The target is a HIT domain-containing protein from an Actinomycetes bacterium: MLAREGEHVAKGDGFVAIRDINPQADVHLLVLPERHVDTFRDVSAFTPDESSRMLAFIADTARQAGLEDYRVIVNAGAGAGQTVFHLHWHILGWTGGDAPGMVGV

The starting binder was a 122-residue nanobody: QVQLVESGGGLVQPGGSLRLSCAASGFTISDAGMGWYRQAPGKQRELVARFLSPDSTSYADSVKGRFTISGDNAKNTVYLQMNSLKPEDTAVYYCNANLLWYGGDWSLQEYWGQGTQVTVSS

Predicted starting complex, target first:
Amino acid sequence: MLAREGEHVAKGDGFVAIRDINPQADVHLLVLPERHVDTFRDVSAFTPDESSRMLAFIADTARQAGLEDYRVIVNAGAGAGQTVFHLHWHILGWTGGDAPGMVGV
Amino acid sequence: QVQLVESGGGLVQPGGSLRLSCAASGFTISDAGMGWYRQAPGKQRELVARFLSPDSTSYADSVKGRFTISGDNAKNTVYLQMNSLKPEDTAVYYCNANLLWYGGDWSLQEYWGQGTQVTVSS
């Protein structure tokens, strides 16, 4: 049975941002390529242009979400905590104070 | 319609074995992140094992070396082989799936099965 669903918040240049369904910060977004890529280990198949657009989209997503300071995390593989089998970055922001030292993503 | 159906639970003596199955429908397990969780009475639900692919699995420390998660794409089913069972493994075991879905817009969806009881008792 469906327990949770994360909403789309931004899209562009072959990337999409969605809300995490189990937020671990005041703002918790995921950025992912629209094309299927399994893990961060597979980014070597990106062209330099794709890689540049990916990084720019991540930074722009954080800016549009109103985050001045934020953390970006990628988990590669089950042992590192990857739960969605599609490459994605976590963007984490805290609006009430400084980021905690560790977060469980 | 996505469904996760667990089976294979039961009563077993300490040191025994059980094999849990999670039959998935409505999506292909190779497109999802699959996992087994458990919840004992009065305790929080905890991760037991995670399966992304045959080459990417993880286990809770309490079950490493005793439990093995695996997938069968032809049957669209994930398994949890549980060996050397202990009374502290007694819990309801839940199958979990995380999928990325496109239906006009992208969404992340999490699904749970109804659970199967495992009881380890003398």

The site had two main parts. The nanobody's CDR2 sat against the target stretch from Gly77 to Phe85, combining nonpolar packing with hydrogen bonds to the backbone of target Ala78. CDR3 laid Leu100, Trp106 and Leu108 across a largely hydrophobic surface that included target Val16, Ile21, Leu32, Val84 and His86, then ran alongside the target's N-terminus.

Residues are numbered sequentially along each chain, with no antibody numbering scheme. All structures and outcomes here were computed, and none was measured in the lab.

The first design, N98I + Y111V, was classed as affinity-enhancing in the prediction. In CDR3, Ile98 only grazed target Thr83 and Val84, much as the asparagine had, while Val111 gave up the tyrosine's packing against target Met1 and Leu2. The gains lay elsewhere: binder Trp106 added a backbone hydrogen bond with target His8 and contact with His86, and binder Leu52 reached target Val84. Some contacts with target Ala78 and Glu5 were lost. The binder may have settled differently, though neither substitution can be credited alone. This became the current lead.

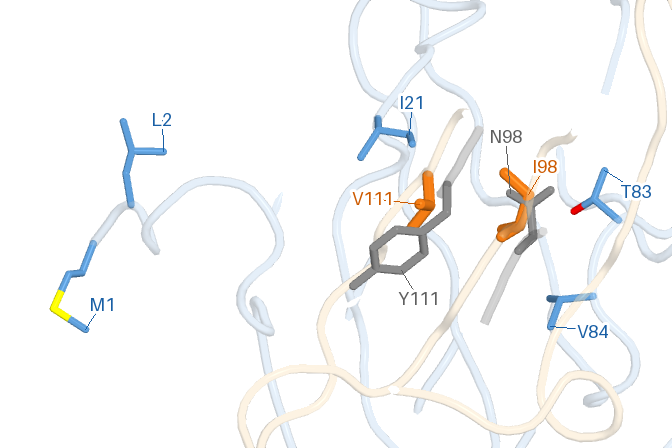
N98I + Y111V near target Met1, Leu2, Ile21, Thr83 and Val84, with old side chains in gray, new ones in orange and target residues in blue. The close-ups each come from a single predicted structure, whose polar contacts are dashed; the text goes by what most predictions agree on, which may be fewer bonds.

For D31L + T57S, the predicted binding verdict was strongly unfavorable. Position 31 in CDR1 traded a glancing contact with target Val84 for one with His36, and position 57 in CDR2 lost its light touch on target Ala78 and Gly79. Binder Ile98 gained packing on target Val84, but binder Leu100 came away from target Leu32. These small shifts do not readily explain so large a drop.

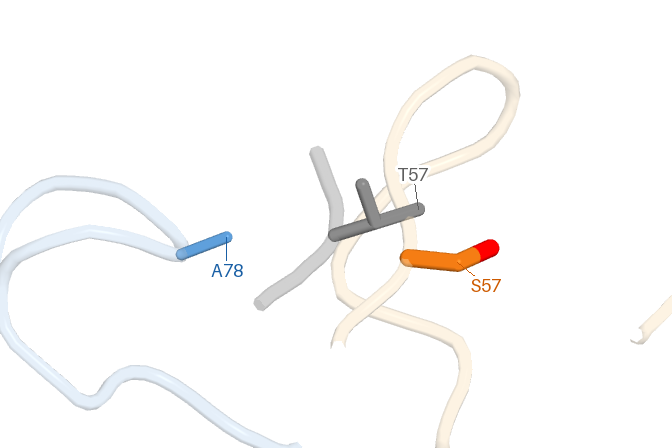
T57S beside target Ala78.

Honestly, L100V + E110D looked like a big step backward in the model. In the lead's CDR3, Leu100 nestled against target Leu32, Val84 and His86, and Glu110 rested on target Ile21. With both side chains shortened, the complex could not be placed reliably. Valine may lack the reach for that hydrophobic patch, but the pairing leaves the cause open.

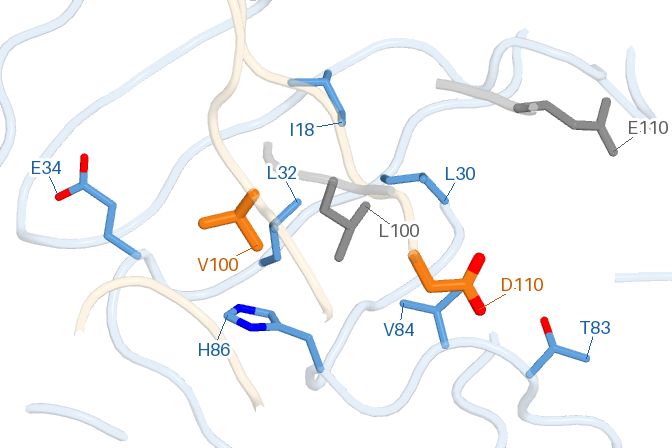
L100V + E110D with target residues including Leu32, Val84 and His86.

G33P + E110V was predicted to be sharply affinity-reducing. Gly33 in CDR1 had lain just within reach of target Thr83 and Val84, and binder Glu110 against target Ile21. No dependable binding mode emerged for the variant. Proline restricts the backbone where glycine frees it, so a distorted CDR1 is one possibility, although the valine could also have contributed.

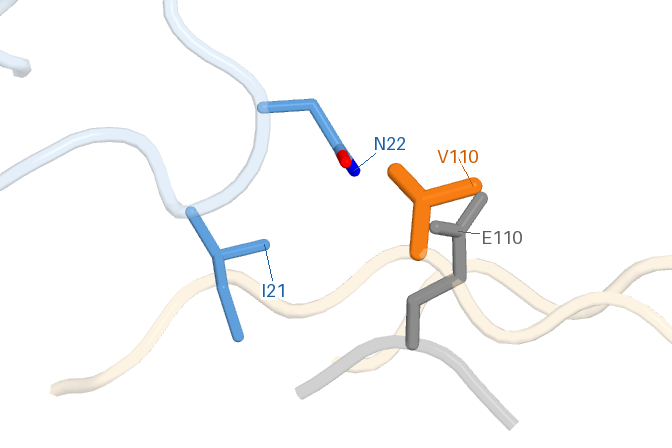
E110V near target Ile21 and Asn22.

The computed verdict on S58T + W106Y was heavily unfavorable. Ser58 in CDR2 had contacted target Ala78, while Trp106 in CDR3 had spread over target Val16, Leu32, Glu34 and His86, hydrogen bonding to Glu34 and the His8 backbone. The variant's position was too uncertain to read new contacts. Tyrosine's smaller ring may cover that surface poorly, and threonine's branch may fit badly beside target Ala78.

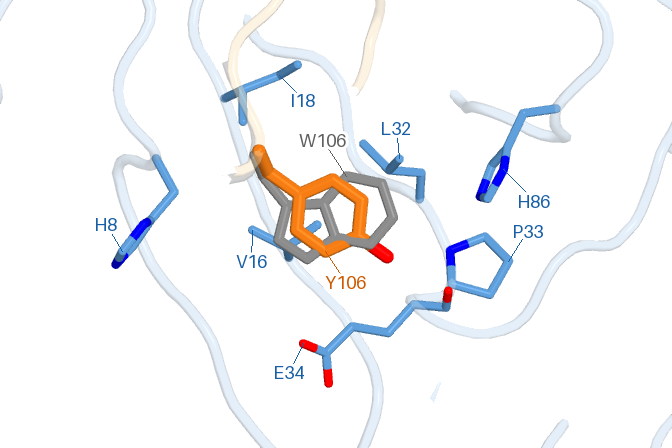
W106Y overlaid on the lead's pose, among target His8, Val16, Leu32, Glu34 and His86.

L100K + D105N looked like a major setback for predicted binding. It put a charge where binder Leu100 had met target Leu32, Val84 and His86, and neutralized binder Asp105, which had hydrogen bonded to target His8. The model offered no convincing complex. Burying lysine in a mostly nonpolar patch is a plausible cost, though that substitution was not tested alone.

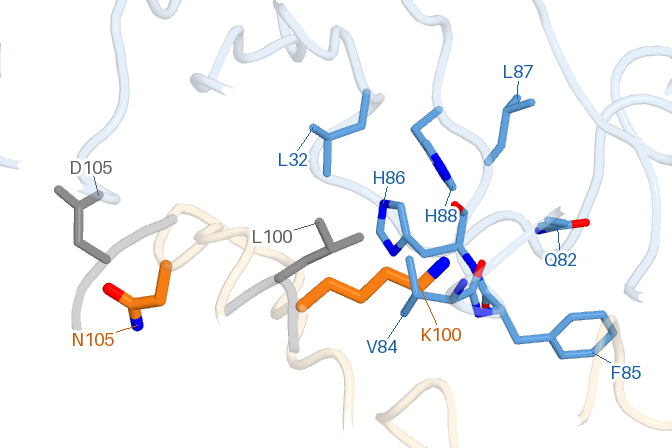
L100K + D105N overlaid on the lead's pose, near target Leu32, Val84, His86 and His88.

S58V on its own was classed as affinity-reducing in the prediction. Valine still lay against target Ala78, but nearby binder Leu52 lost its packing on target Gln82, Thr83 and Val84, even as binder Ile98 picked up Val84. A branched side chain at 58 may nudge CDR2 out of its seat, which would also fit the earlier design carrying threonine there.

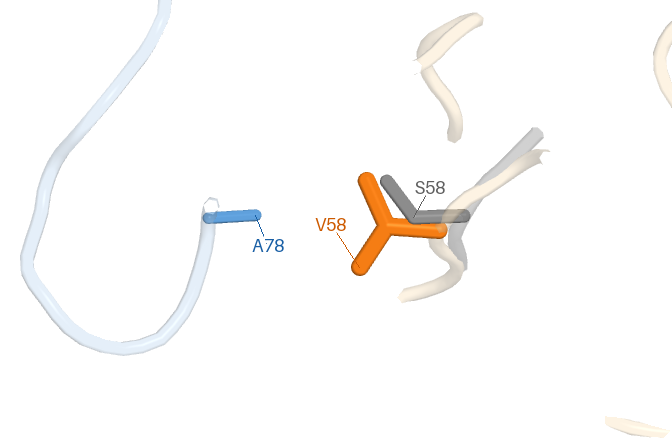
S58V beside target Ala78, with the earlier binder superposed on the new pose.

Looking at L100M, the modelled binding verdict was neutral. Methionine kept contact with target Val84 and His86 and exchanged Leu32 for His88. Binder Ile98 gained target Val84, while binder Asp105 and Trp106 lost their hydrogen bonds to target His8. A flexible nonpolar side chain of roughly leucine's size seemed acceptable here, but the current lead kept Leu100.

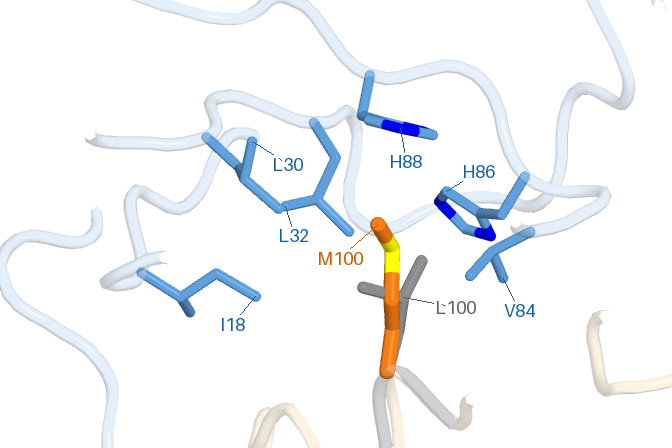
L100M among target Ile18, Leu30, Leu32, Val84, His86 and His88.

D105E + E110S looked like a wash in the prediction. Binder Glu105 lost the aspartate's hydrogen bond to target His8 and sat near the like charge of target Glu7, and binder Trp106 also lost its backbone bond to His8. Binder Ser110 only skimmed target Ile21. The pair was not kept, but it suggested that neither original side chain was essential, pointing suspicion at their partner substitutions in the earlier pairs.

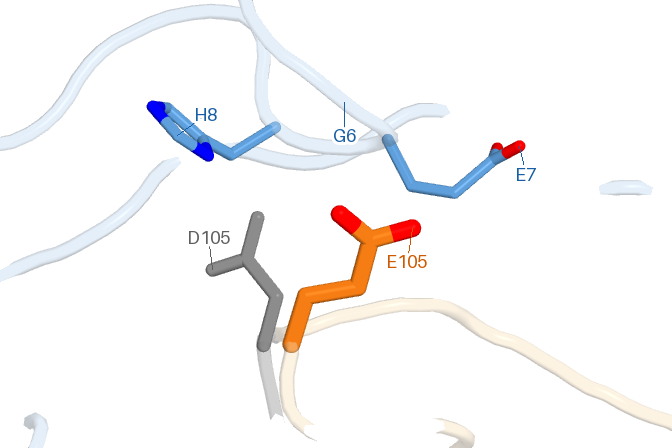
D105E near target Gly6, Glu7 and His8.

W106Q came out as strongly affinity-reducing in the computation. Glutamine could in principle still hydrogen bond to target Glu34, but it has no broad ring to lay over target Val16, Leu32 and His86, and no trustworthy pose was found. This single substitution isolated the importance of binder Trp106, most likely through its large aromatic surface.

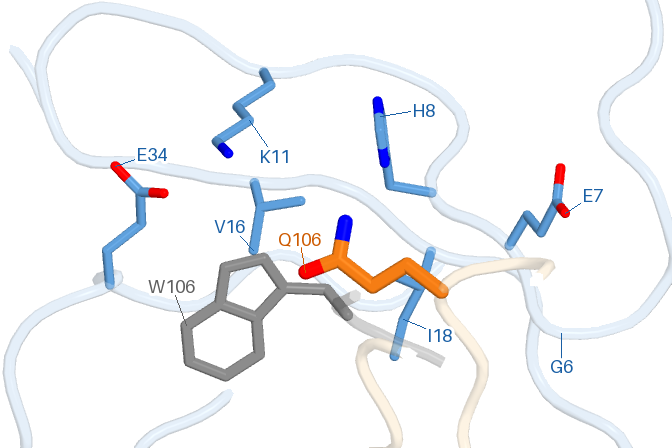
W106Q overlaid on the lead's pose, near target His8, Val16, Ile18 and Glu34.

For S56N + S107R, the predicted binding verdict was favorable. In CDR2, Asn56 kept the serine's hydrogen bond to the target Ala78 backbone and added packing against Gly77 and Phe85. In CDR3, Arg107 gave up the serine's contacts with target Gly6 and lay against Glu5, where a positive charge may be welcome. Binder Arg50 and Ser58 regained contacts with target Ala78, and binder Ile98 took over from Leu52 on target Val84. Both substitutions entered the current lead, their separate contributions unknown.

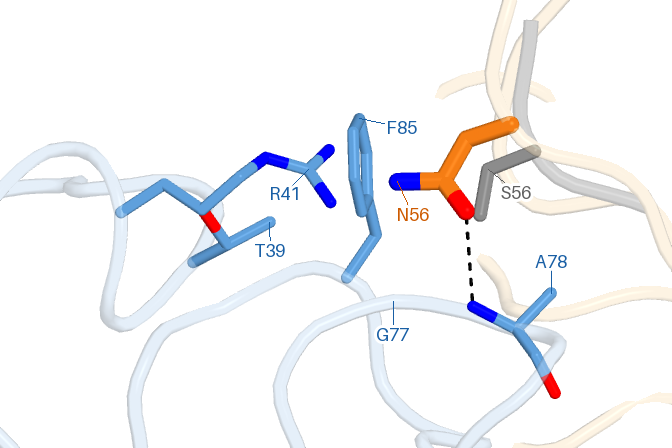
S56N with target Thr39, Arg41, Gly77, Ala78 and Phe85.

R50K + R107N looked like a step backward in the model. Arg50 in CDR2 had hydrogen bonded to the target Ala78 backbone and packed against Ala78 and Thr83; lysine retained only the Ala78 packing. Binder Ser58 lost its hydrogen bond too, and binder position 107 shifted from target Glu5 to Glu7. Arginine's flat, hydrogen-bonding head may matter more than charge alone at 50, although the second substitution clouds that reading.

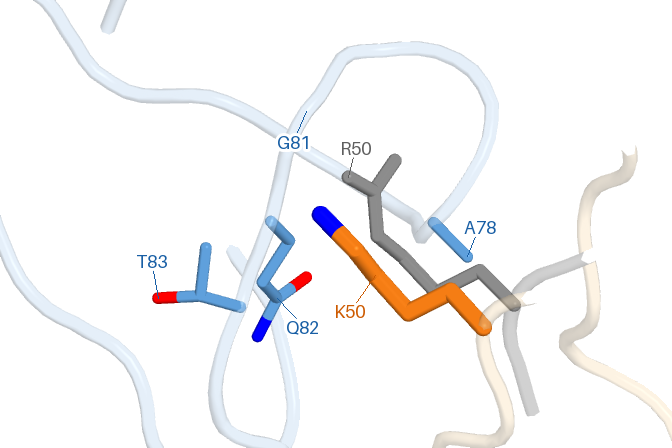
R50K beside target Ala78, Gly81, Gln82 and Thr83.

L100W was classed as severely affinity-reducing in the prediction. Where binder Leu100 had fitted against target Leu32, Val84 and His86, tryptophan produced no reliable arrangement. With methionine tolerated and the valine and lysine designs faring badly, the position appeared to need a medium-sized nonpolar residue.

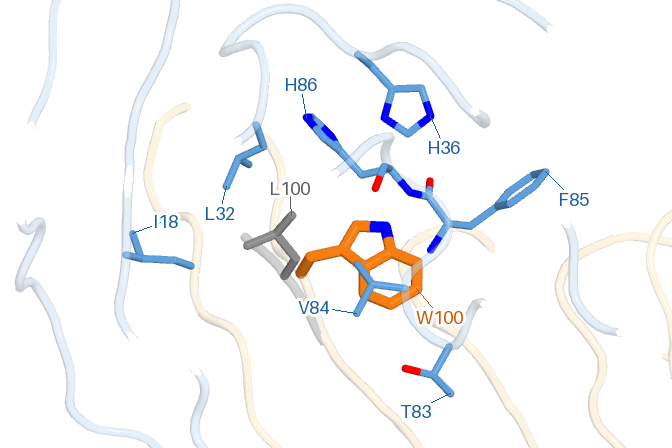
L100W overlaid on the lead's pose, among target residues including Leu32, Val84 and His86.

On S53F, the computed verdict was unfavorable. The small Ser53 in CDR2 had packed against target Phe85, whereas phenylalanine hardly reached it, and no other contacts changed. Two aromatic rings need the right geometry to stack, and this loop position probably did not offer it.

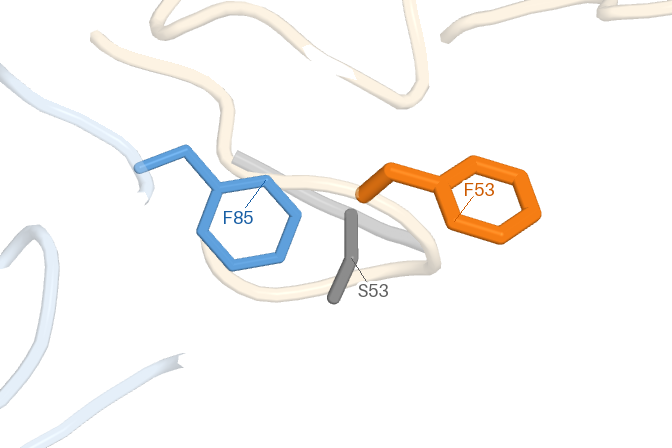
S53F beside target Phe85.

Honestly, L52N + S58E looked like a large loss in predicted binding. Binder Leu52 had contacted target Ala78, Gln82, Thr83 and Phe85, and asparagine held only Phe85. Binder Glu58 lost the serine's hydrogen bond and merely brushed target Ala78. Binder Arg50, Ser53 and Asn56 also shed contacts, suggesting that CDR2 loosened as a whole when its nonpolar center and a small hydrogen-bonding neighbor were replaced together.

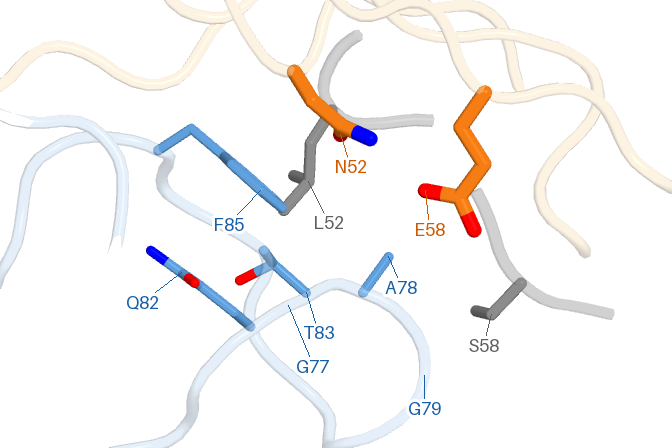
L52N + S58E against target Gly77, Ala78, Gly79, Gln82, Thr83 and Phe85.

Y102R was predicted to be affinity-enhancing. Tyr102 in CDR3 had made no lasting contact with the target, while arginine reached a hydrogen bond to the backbone of target Glu34. Binder Asp105 also moved its packing from target His8 to Glu7. A long side chain ending in hydrogen-bond donors suits an exposed backbone carbonyl, which probably explains the gain. This design became the current lead.

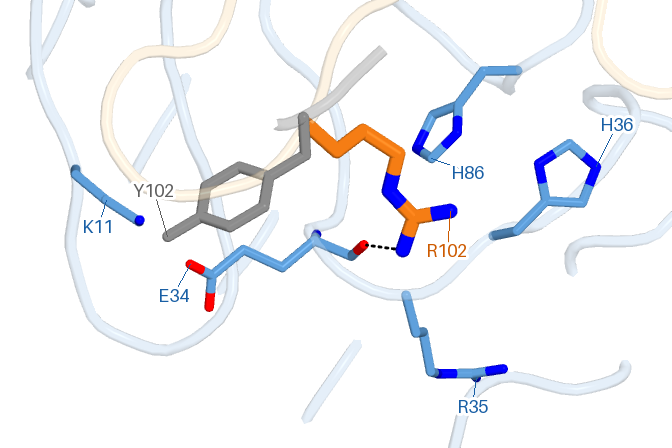
Y102R near target Lys11, Glu34, Arg35, His36 and His86.

Looking at G33M + R50L, the modelled verdict was strongly unfavorable. Binder Gly33 had sat at the edge of target Thr83 and Phe85, and binder Arg50 had leaned on Thr83. The variant could not be positioned with any certainty. Methionine may crowd a space that glycine leaves open, and leucine lacks arginine's reach and polar tip, so either could have been responsible.

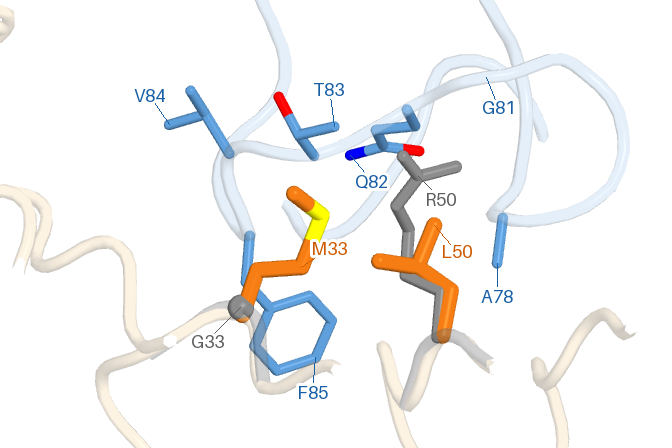
G33M + R50L overlaid on the lead's pose, near target Ala78, Thr83, Val84 and Phe85.

N56T looked like a step down in predicted affinity. Threonine packed against target Gly77 and Ala78 but lacked the hydrogen bond to the Ala78 backbone that both serine and asparagine had made. In CDR3, Ile98, Asp105 and Leu108 lost contact with target Thr83, Glu7 and Val84, respectively. The branched side chain may have held its hydroxyl at an unsuitable angle, and Asn56 stayed.

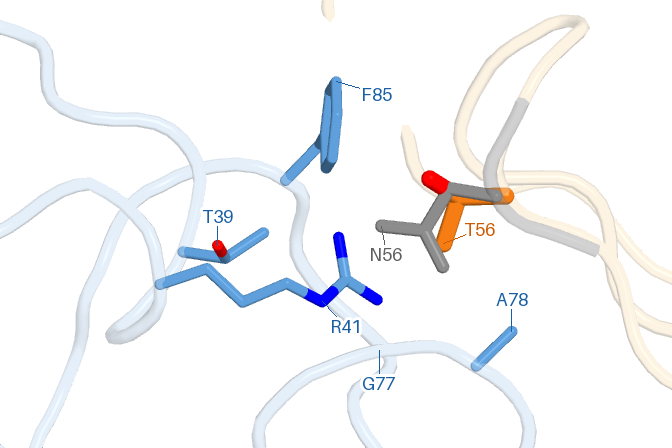
N56T with target Thr39, Arg41, Gly77, Ala78 and Phe85.

The best design overall carried S56N + N98I + Y102R + S107R + Y111V. It had a confidently modelled interface and was predicted to bind far better than the starting nanobody.

Its sequence was: QVQLVESGGGLVQPGGSLRLSCAASGFTISDAGMGWYRQAPGKQRELVARFLSPDNTSYADSVKGRFTISGDNAKNTVYLQMNSLKPEDTAVYYCNAILLWRGGDWRLQEVWGQGTQVTVSS

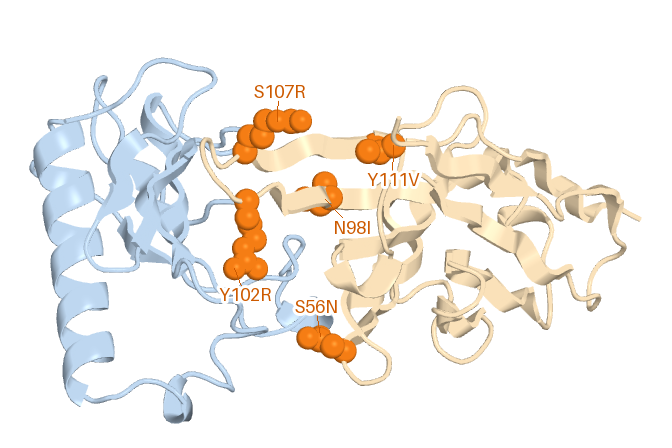
The whole final complex, with the target in pale blue, the binder in pale orange and side chains that differ from the start as orange spheres.

For this target, the predictions favored a hydrophobic CDR3 core of well-matched sizes. That meant tryptophan at binder position 106 over target Val16, Glu34 and His86, and leucine or methionine at 100 beside target His86. In the best design, binder Ile98 covered target Thr83 and Val84, and binder Leu108, which was never varied, covered target Ile18, Ile21 and Val84. At the rim, arginine at binder position 102 added a bond to the target Glu34 backbone. Arg107 and Val111 came in with improved pairs but made no steady contact in the final complex.

In CDR2, the predictions favored Leu52 against the target stretch from Ala78 to Phe85, with Arg50 and a small Ser53 alongside. Binder Asn56 and Ser58 supplied compact polar side chains that hydrogen bonded to the target Ala78 backbone.

The clearest things to avoid in the binder, each predicted from a single substitution, were glutamine at 106, tryptophan at 100, phenylalanine at 53, threonine at 56 and valine at 58. Paired substitutions argued less directly against a short or charged residue at 100, a polar one at 52, and replacing Gly33 or Arg50. Overall, the models preferred nonpolar side chains that fitted the central patch, bordered by hydrogen-bond donors able to reach the target's backbone.